# Exploring a minibinder interface with a helix-turn-helix protein

The target is a helix-turn-helix DNA binding domain protein from unclassified Casjensviridae.

Target sequence: MTTTPKRTGRPSKNPTEQTFKNNAIHALLIGKLPAPYVRMEPNGNQSILDTLRLARALGVSRYTVYRFLNDEKLSKKTAAGLVRISDGALEQSDVLPYLMRL

Starting minibinder: SLSEEERRRKRRAERVFDELERLGNRFMARLNELEAEAAASGSGGAEEERARLERLLRQANRLEDEAMAAKARHDAERLRRLGRRYERLYDQL

This is the structural model for those sequences.
């Protein structure tokens, strides 16, 4: 069974919280957002994204955060919010790939 | 591969989950407004108001955890029950 790059089934074929942790947008946010939005896992040795704090800062539910992490799609409002809360670490060019929509 | 029945269950759960997401966005927007008002007012009850809002937020977070689990199981009926609980929580704001 193979999935072509042109048409990956939506993540809905097997969507999980683990799926977004492998996504490029998640890695971007882990690498760019400051504390307290990114913190070290207590029992692990990797950074985690504090989706609750992120949702609160953006003024949305956690579901909205999980949705954009899973879909890798940002609205203009959400992209601006991420740039704002990053306090300079994220640039517009970093989020531009995720603003493209069909 | 998923059966047609399972695909229908998944789509129903997704539609109910979208409604929950919108309710959660309204809850967070209203909670943030109330927190800003409490911070700006300087009234004698501001700390008590912030504590109240924090308790409601923790309850909302528990509902959201349950909803994510129900969505993963494609359990639309449980999602609807969680939605009604979330509406009652919103009314407490």
């Amino acid at each position: 069974m193979t999935t072509t790059p042109k048409r990956t089934g939506r993540p809905s074929k097997n969507p999980t919280e683990q799926t977004f942790k492998n996504n490029a947008i998640h890695a971007l946010l882990i690498g760019k957002l400051p504390a307290p939005y990114v913190r070290m896992e207590p029992n692990g040795n990797q950074s985690i994204l504090d989706t609750l704090r992120l949702a609160r800062a953006l003024g949305v539910s956690r579901y909205t955060v999980y949705r954009f992490l899973n879909d890798e799609k940002l609205s203009k409002k959400t992209a601006a919010g991420l740039v704002r809360i990053s306090d300079g670490a994220l640039e517009q060019s970093d989020v531009l790939p995720y603003l493209m929509r069909l | 591969s998923l059966s047609e029945e399972e695909r229908r269950r998944k789509r129903r759960a997704e539609r109910v989950f979208d409604e929950l997401e919108r309710l959660g966005n309204r809850f967070m927007a209203r909670l943030n407004e109330l927190e800003a008002e409490a911070a700006a007012s300087g009234s004698g009850g501001a700390e008590e108001e912030r504590a109240r809002l924090e308790r409601l937020l923790r309850q909302a977070n528990r509902l959201e955890d349950e909803a994510m689990a129900a969505k993963a199981r494609h359990d639309a009926e449980r999602l609807r029950r969680l939605g009604r609980r979330y509406e009652r929580l919103y009314d407490q704001l």

All structures and binding outcomes here are computed predictions, with no measurements behind them.

## Step 1: D18P/E21D/A67V

With D18P/E21D/A67V, the binder ranks lower than the template, meaning the best design so far, here the starting one. Binder D18 and E21 originally form salt bridges with target R67, while binder A67 rests against target Y63. Proline removes a charge and may distort helix 1, and aspartate has less reach than glutamate. The variant has no reliable pose to confirm either idea, and it is dropped.

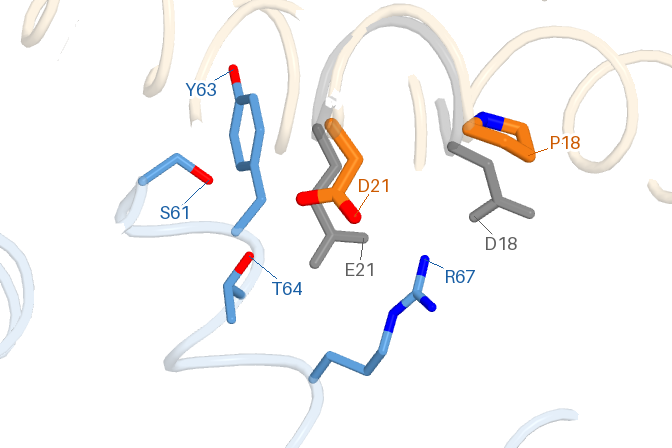
E21D and D18P overlaid on the template's pose, with old side chains gray, new ones orange, and target S61, Y63, T64 and R67 blue. The close-ups each come from a single predicted structure, whose polar contacts are dashed; the discussion ignores those that don't recur across predictions.

## Step 2: E35M

The single replacement E35M is predicted to weaken binding. In the template, binder E35 pairs with the positive charge of target R56. Neutral methionine cannot do this, which plausibly explains the loss, although its placement is uncertain. Glutamate stays.

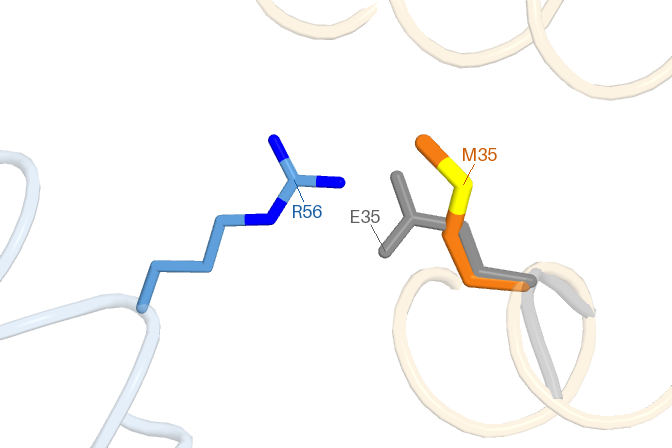
E35M beside target R56, laid onto the template's pose.

## Step 3: L20I/E21Q/E35M/E64D

Predicted affinity falls sharply with L20I/E21Q/E35M/E64D. Binder L20 only grazes target Y63, but the glutamates at 21, 35 and 64 form salt bridges with target R67, R56 and R62, respectively. Neutralizing two and shortening the third may disturb all three pairings. No dependable pose emerges, and the template stands.

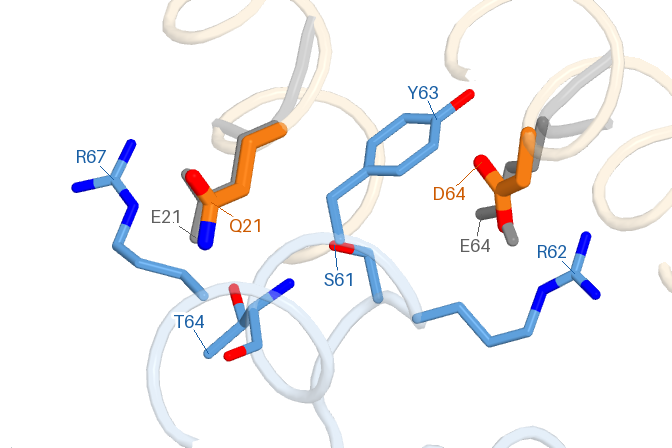
E21Q and E64D on the template's pose, near target R62, Y63, T64 and R67.

## Step 4: E21L/E64K/M68Q

The E21L/E64K/M68Q variant ranks far lower and is set aside. Its geometry is unresolved, so we must reason from the template. Leucine cannot reproduce binder E21's hydrogen bond to target T64 or its salt bridge with R67. Lysine brings positive charge toward target R62, and glutamine puts a polar group where methionine lies against target Y63 and Y66.

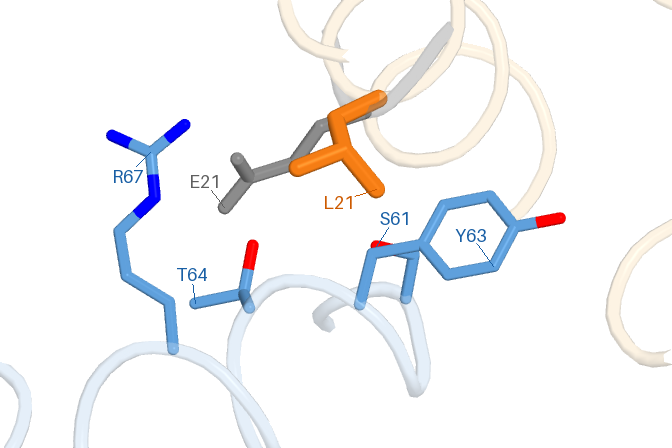
E21L superimposed on the template's pose, with target S61, Y63, T64 and R67.

## Step 5: N25M/M28F/E64W

Together, N25M/M28F/E64W are predicted to destabilize the complex greatly. Binder N25 hydrogen-bonds to target S61 and T64, binder M28 lies against target R56 and V60, and binder E64 pairs with target R62. Larger hydrophobic side chains probably sacrifice the polar links and may crowd the surface, though the variant cannot be placed with confidence. None is kept.

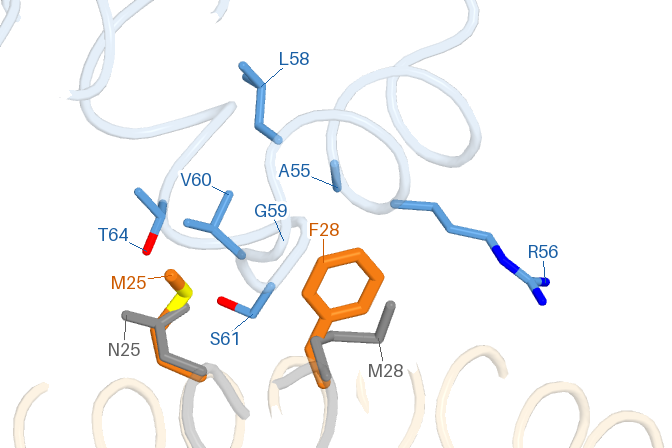
N25M and M28F on the template's pose, alongside target R56, V60, S61 and T64.

## Step 6: D65A

With D65A alone, the design is predicted to bind worse, so aspartate remains. Binder D65 joins E64 in pairing with target R62, and alanine removes that second carboxylate. Even without a trustworthy new pose, the result suggests that the neighboring acid does not make D65 redundant.

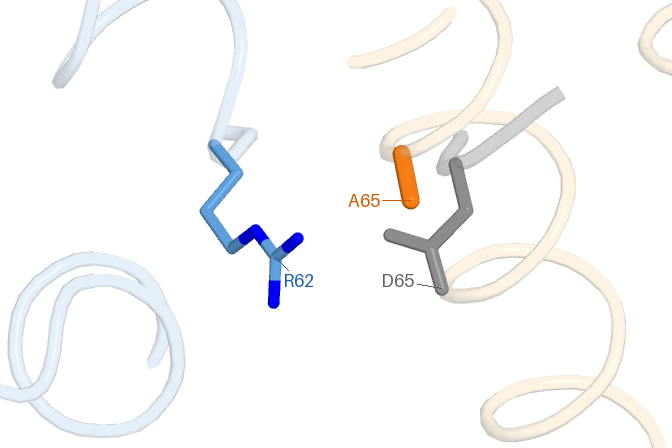
D65A next to target R62.

## Step 7: M28Y/L57M/D65A

Combining M28Y/L57M/D65A makes predicted affinity fall steeply. Binder M28 and L57 both contact target R56 in the template. The loss is greater than with D65A alone, hinting that one or both of the other replacements fit poorly there, but no clear pose shows how. The template is unchanged.

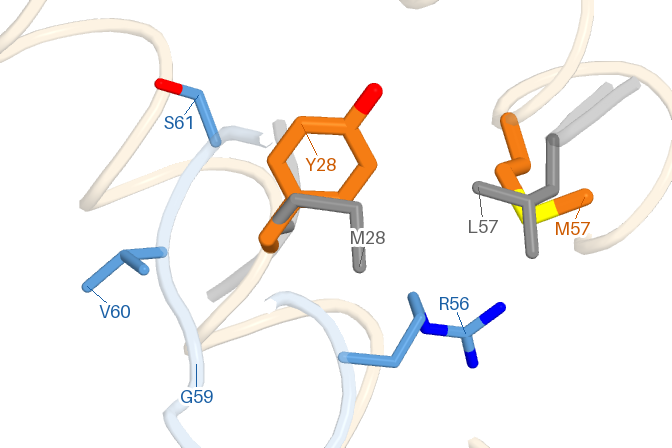
M28Y and L57M with target R56, G59, V60 and S61.

## Step 8: K10R/L20A/E64H

The design carrying K10R/L20A/E64H is predicted to bind much worse and is discarded. Binder K10 has no lasting contact with the target, and L20 only brushes it. Suspicion therefore falls on histidine, which cannot supply binder E64's negative charge to target R62. With simultaneous changes and an uncertain pose, this remains an inference.

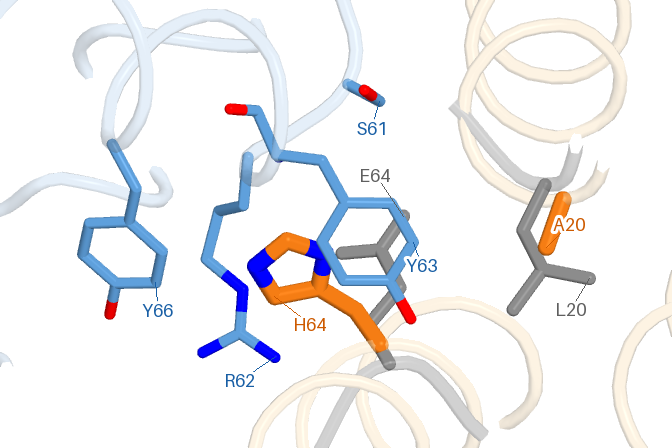
E64H and L20A laid onto the template's pose, near target R62, Y63 and Y66.

## Step 9: E64R

On its own, E64R ranks far below the template. Binder E64 lies against target Y63 while pairing with target R62. Arginine is longer and oppositely charged, so it probably turns attraction into repulsion. The variant finds no convincing pose, but this step isolates position 64 as sensitive, and glutamate is retained.

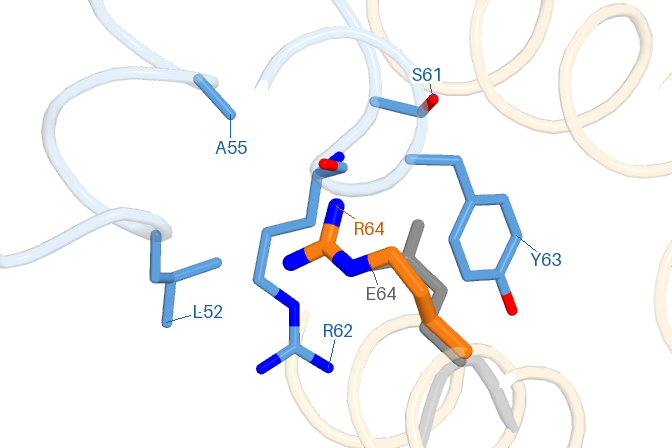
E64R overlaid on the template's pose, among target L52, S61, R62 and Y63.

## Step 10: M68F

The replacement M68F is predicted to strengthen binding greatly. Methionine touches target Y63 and Y66, and phenylalanine keeps both contacts while also reaching target R62. A flat, rigid ring plausibly suits this patch of tyrosine rings and a planar guanidinium group.

Elsewhere, binder E14 gains a salt bridge with target R67, and binder Y86 meets target Y63. Binder N25 loses its packing against target V60, and binder N32 its hydrogen bond to the backbone of target R56. This variant becomes the template.

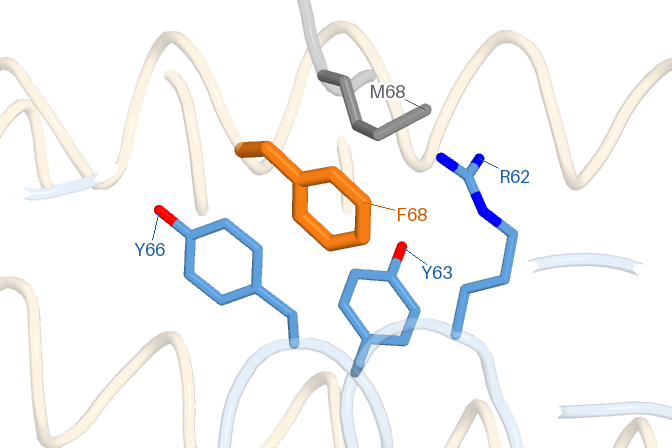
M68F with target R62, Y63 and Y66.

## Step 11: E21Q/E64D/F68M/K71Y

Against the new template, E21Q/E64D/F68M/K71Y ranks much lower and is not kept. Binder Q21 hydrogen-bonds to target R67 in place of the salt bridge and loses the hydrogen bond to target T64. Binder D64 and M68 still touch target Y63, but neither holds R62. New contacts, including binder M68 with target T16 and binder Y71 with target P15, apparently cannot compensate.

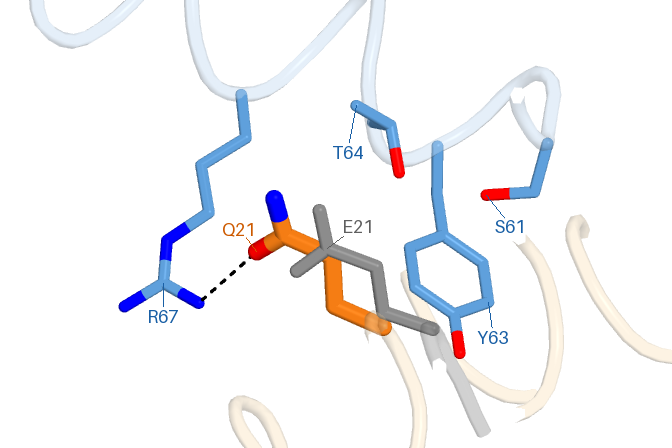
E21Q near target S61, Y63, T64 and R67.

## Step 12: E21D/E35D/E54Q/F68N

A large fall in predicted affinity follows E21D/E35D/E54Q/F68N. Binder E54 has no persistent target partner in the template. The aspartates keep their charge but may fall short of target R67 and R56, while asparagine offers target R62, Y63 and Y66 no ring. Lacking a reliable pose, we cannot check these explanations. The template holds.

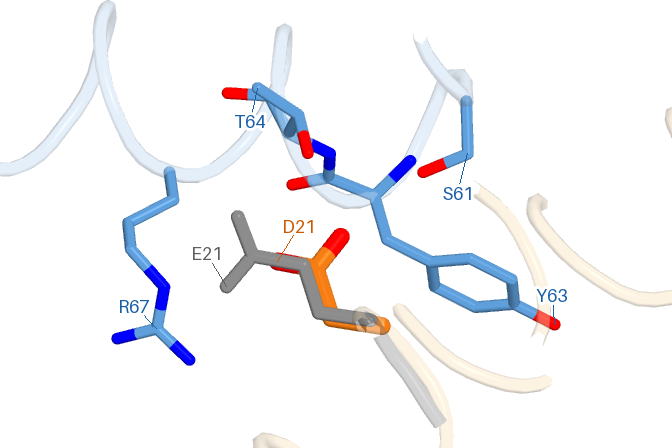
E21D placed on the template's pose, beside target S61, Y63, T64 and R67.

## Step 13: E47A/A72D/R81E

The combination E47A/A72D/R81E is predicted to bind better. Binder A72 hardly reaches target T16, whereas D72 hydrogen-bonds to target Y66, whose hydroxyl is a natural partner for a carboxylate. Binder positions 47 and 81 make no consistent target contact before or after, and binder E14 loses its salt bridge with target R67. The new hydrogen bond is the most visible explanation, but overall charge or helix stability could also contribute. All three replacements enter the template.

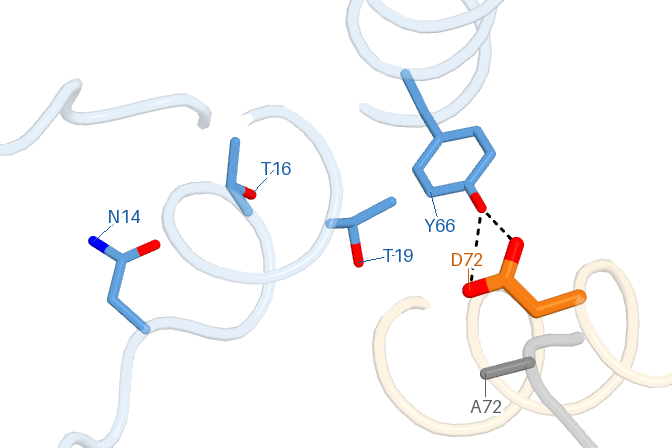
A72D among target N14, T16, T19 and Y66.

## Step 14: F17S/G24P/E35M

Introducing F17S/G24P/E35M is predicted to weaken binding severely. Binder F17 lies against target Y63 and Y66, while serine scarcely reaches Y63. Binder P24 contacts that tyrosine more than glycine does, but proline may strain helix 1. Binder M35 gives up the salt bridge with target R56. The binder adopts a different pose, and the variant is dropped.

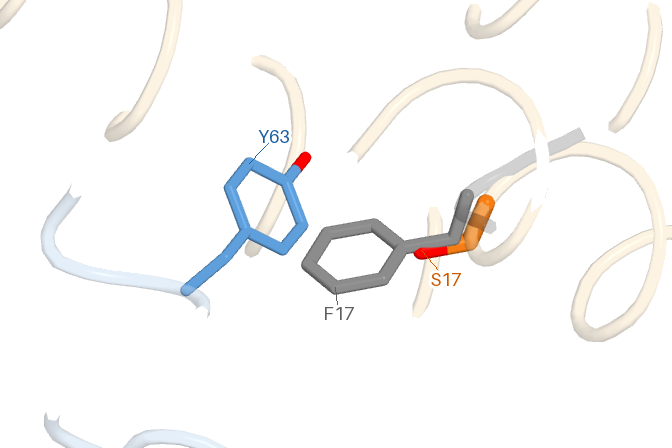
F17S beside target Y63, with the old binder laid onto the new pose.

## Step 15: D18N/L57M/F68Y/D72F

The D18N/L57M/F68Y/D72F design ranks far lower, leaving the template in place. It removes the acids that engage target R67 and Y66, changes the leucine touching target L52, and adds a hydroxyl to the ring at binder position 68. Burying that hydroxyl could be costly, but the pose is uncertain and no replacement can be singled out.

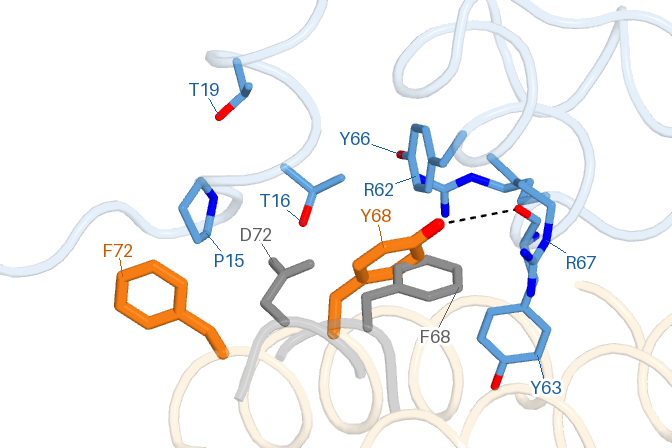
F68Y and D72F with target T16, R62, Y63, Y66 and R67.

## Step 16: R50M/E64D/A67I/F68M

With R50M/E64D/A67I/F68M, predicted affinity falls a long way, and nothing is carried forward. Locally, little looks amiss: binder position 50 still has no steady partner, D64 keeps the salt bridge to target R62, and I67 meets target Y63. Binder M68 trades target R62 for T16.

The pose shifts, however. Binder E54 and L57 gain contact with target R56, while binder F17, L20 and N61 lose links to target Y66, Y63 and R62, respectively. Given step 10, losing the phenylalanine probably contributes.

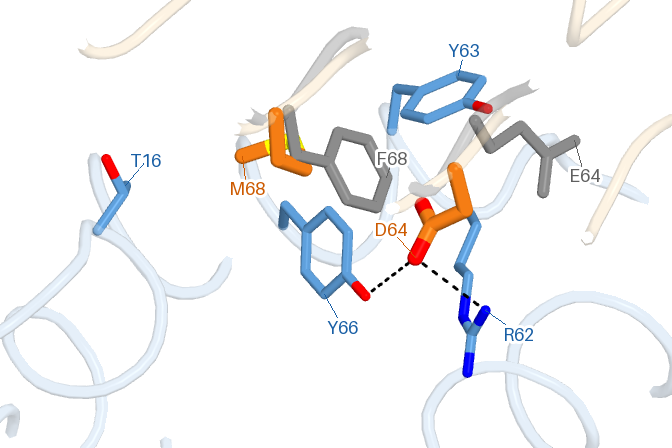
F68M and E64D near target T16, R62, Y63 and Y66, with the old binder aligned to the new pose.

## Step 17: L57Y

By itself, L57Y is predicted to destabilize the complex substantially. Leucine touches target L52, whereas tyrosine lies against target R56 in a shifted pose. Binder E64 gains a hydrogen bond to the backbone of target R62, and binder A67 meets target Y63, but binder F17 and D72 both lose target Y66. Accommodating the ring may thus cost contacts some distance away. The template keeps leucine.

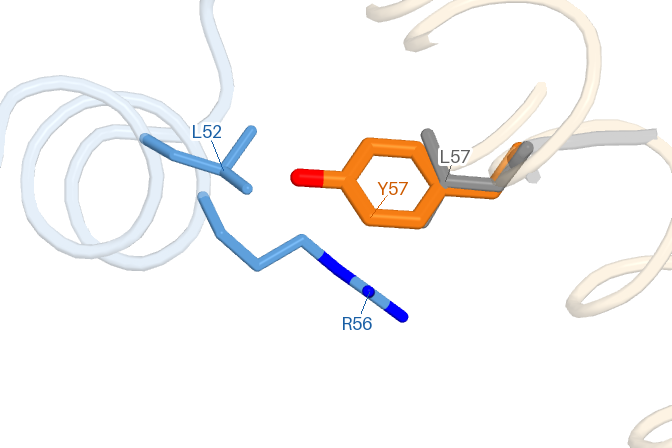
L57Y with target L52 and R56, the old binder superimposed on the new pose.

## Step 18: L20T/N25L/N61D/F68D

The L20T/N25L/N61D/F68D variant is predicted to bind far worse and is discarded without a credible pose. Leucine cannot make binder N25's side-chain hydrogen bonds to target S61 and T64. Meanwhile, threonine and the two aspartates bring polarity or charge to positions that lie against target Y63 or L52. Either mismatch could matter.

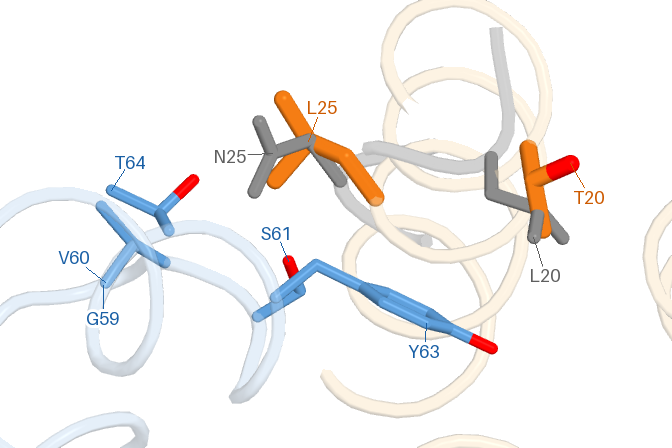
N25L and L20T on the template's pose, near target V60, S61, Y63 and T64.

## Step 19: F17M/L31F/L57Y/K71L

Predicted affinity rises with F17M/L31F/L57Y/K71L, and all four are kept. Binder L31 has no regular target contact, but F31 lies against target R56, as does binder Y57, which leaves target L52. Binder M17 retains target Y63 but not Y66, and binder L71 reaches Y63 where lysine only skims Y66.

As the pose shifts, binder N25 regains target V60, binder N32 again bonds to the backbone of target R56, and binder M28 moves from target S61 to G59. Binder L20 and E64 stop packing against target Y63.

Notice that L57Y ranks far lower alone. Its companions may allow a pose that accommodates it, or may simply outweigh its cost.

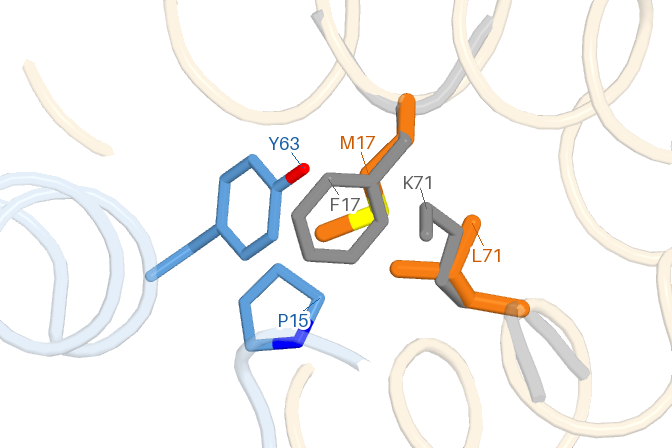
F17M and K71L near target P15 and Y63, with the old binder laid onto the new pose.

## What this target wants from a binder

The best design overall comes from step 19. It carries F17M/L31F/E47A/L57Y/M68F/K71L/A72D/R81E and ranks far higher than the start, with a confidently predicted interface.

Final sequence: SLSEEERRRKRRAERVMDELERLGNRFMARFNELEAEAAASGSGGAAEERARLERLYRQANRLEDEAFAALDRHDAERLRELGRRYERLYDQL

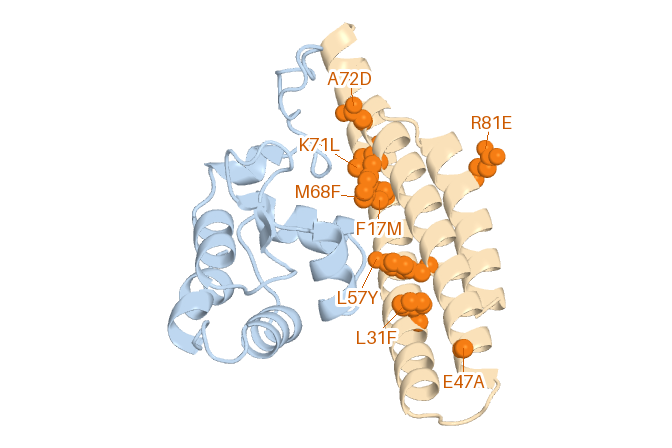
The whole final complex, with the target pale blue, the binder pale orange, and side chains that differ from the start as orange spheres.

The predictions favor acids facing the target's arginines: binder D18 and E21 for R67, E64 and D65 for R62, and E35 and E54 for R56. Single replacements support the choices at 35, 64 and 65, while the rest depend on contacts or combined changes.

Around target Y63 and Y66, they favor hydrophobic packing. Phenylalanine at binder position 68 is the only gain traced to one replacement, and binder M17 and L71 accompany it on Y63. Binder M28, F31 and Y57 cover target R56, although that tyrosine appears acceptable only in combination.

Polar side chains complete the modelled interface, with binder N25 hydrogen-bonding to target S61 and T64, and binder N32 to the backbone of target R56. Binder D72 ends up bonded to target N14 but close to the like charge of target E17, so its value is less certain.

The predictions argue against neutralizing or reversing the central acids and against giving up F68. Helical prolines and hydrophobic replacements of binder N25 also look unfavorable, though they appear only alongside other changes.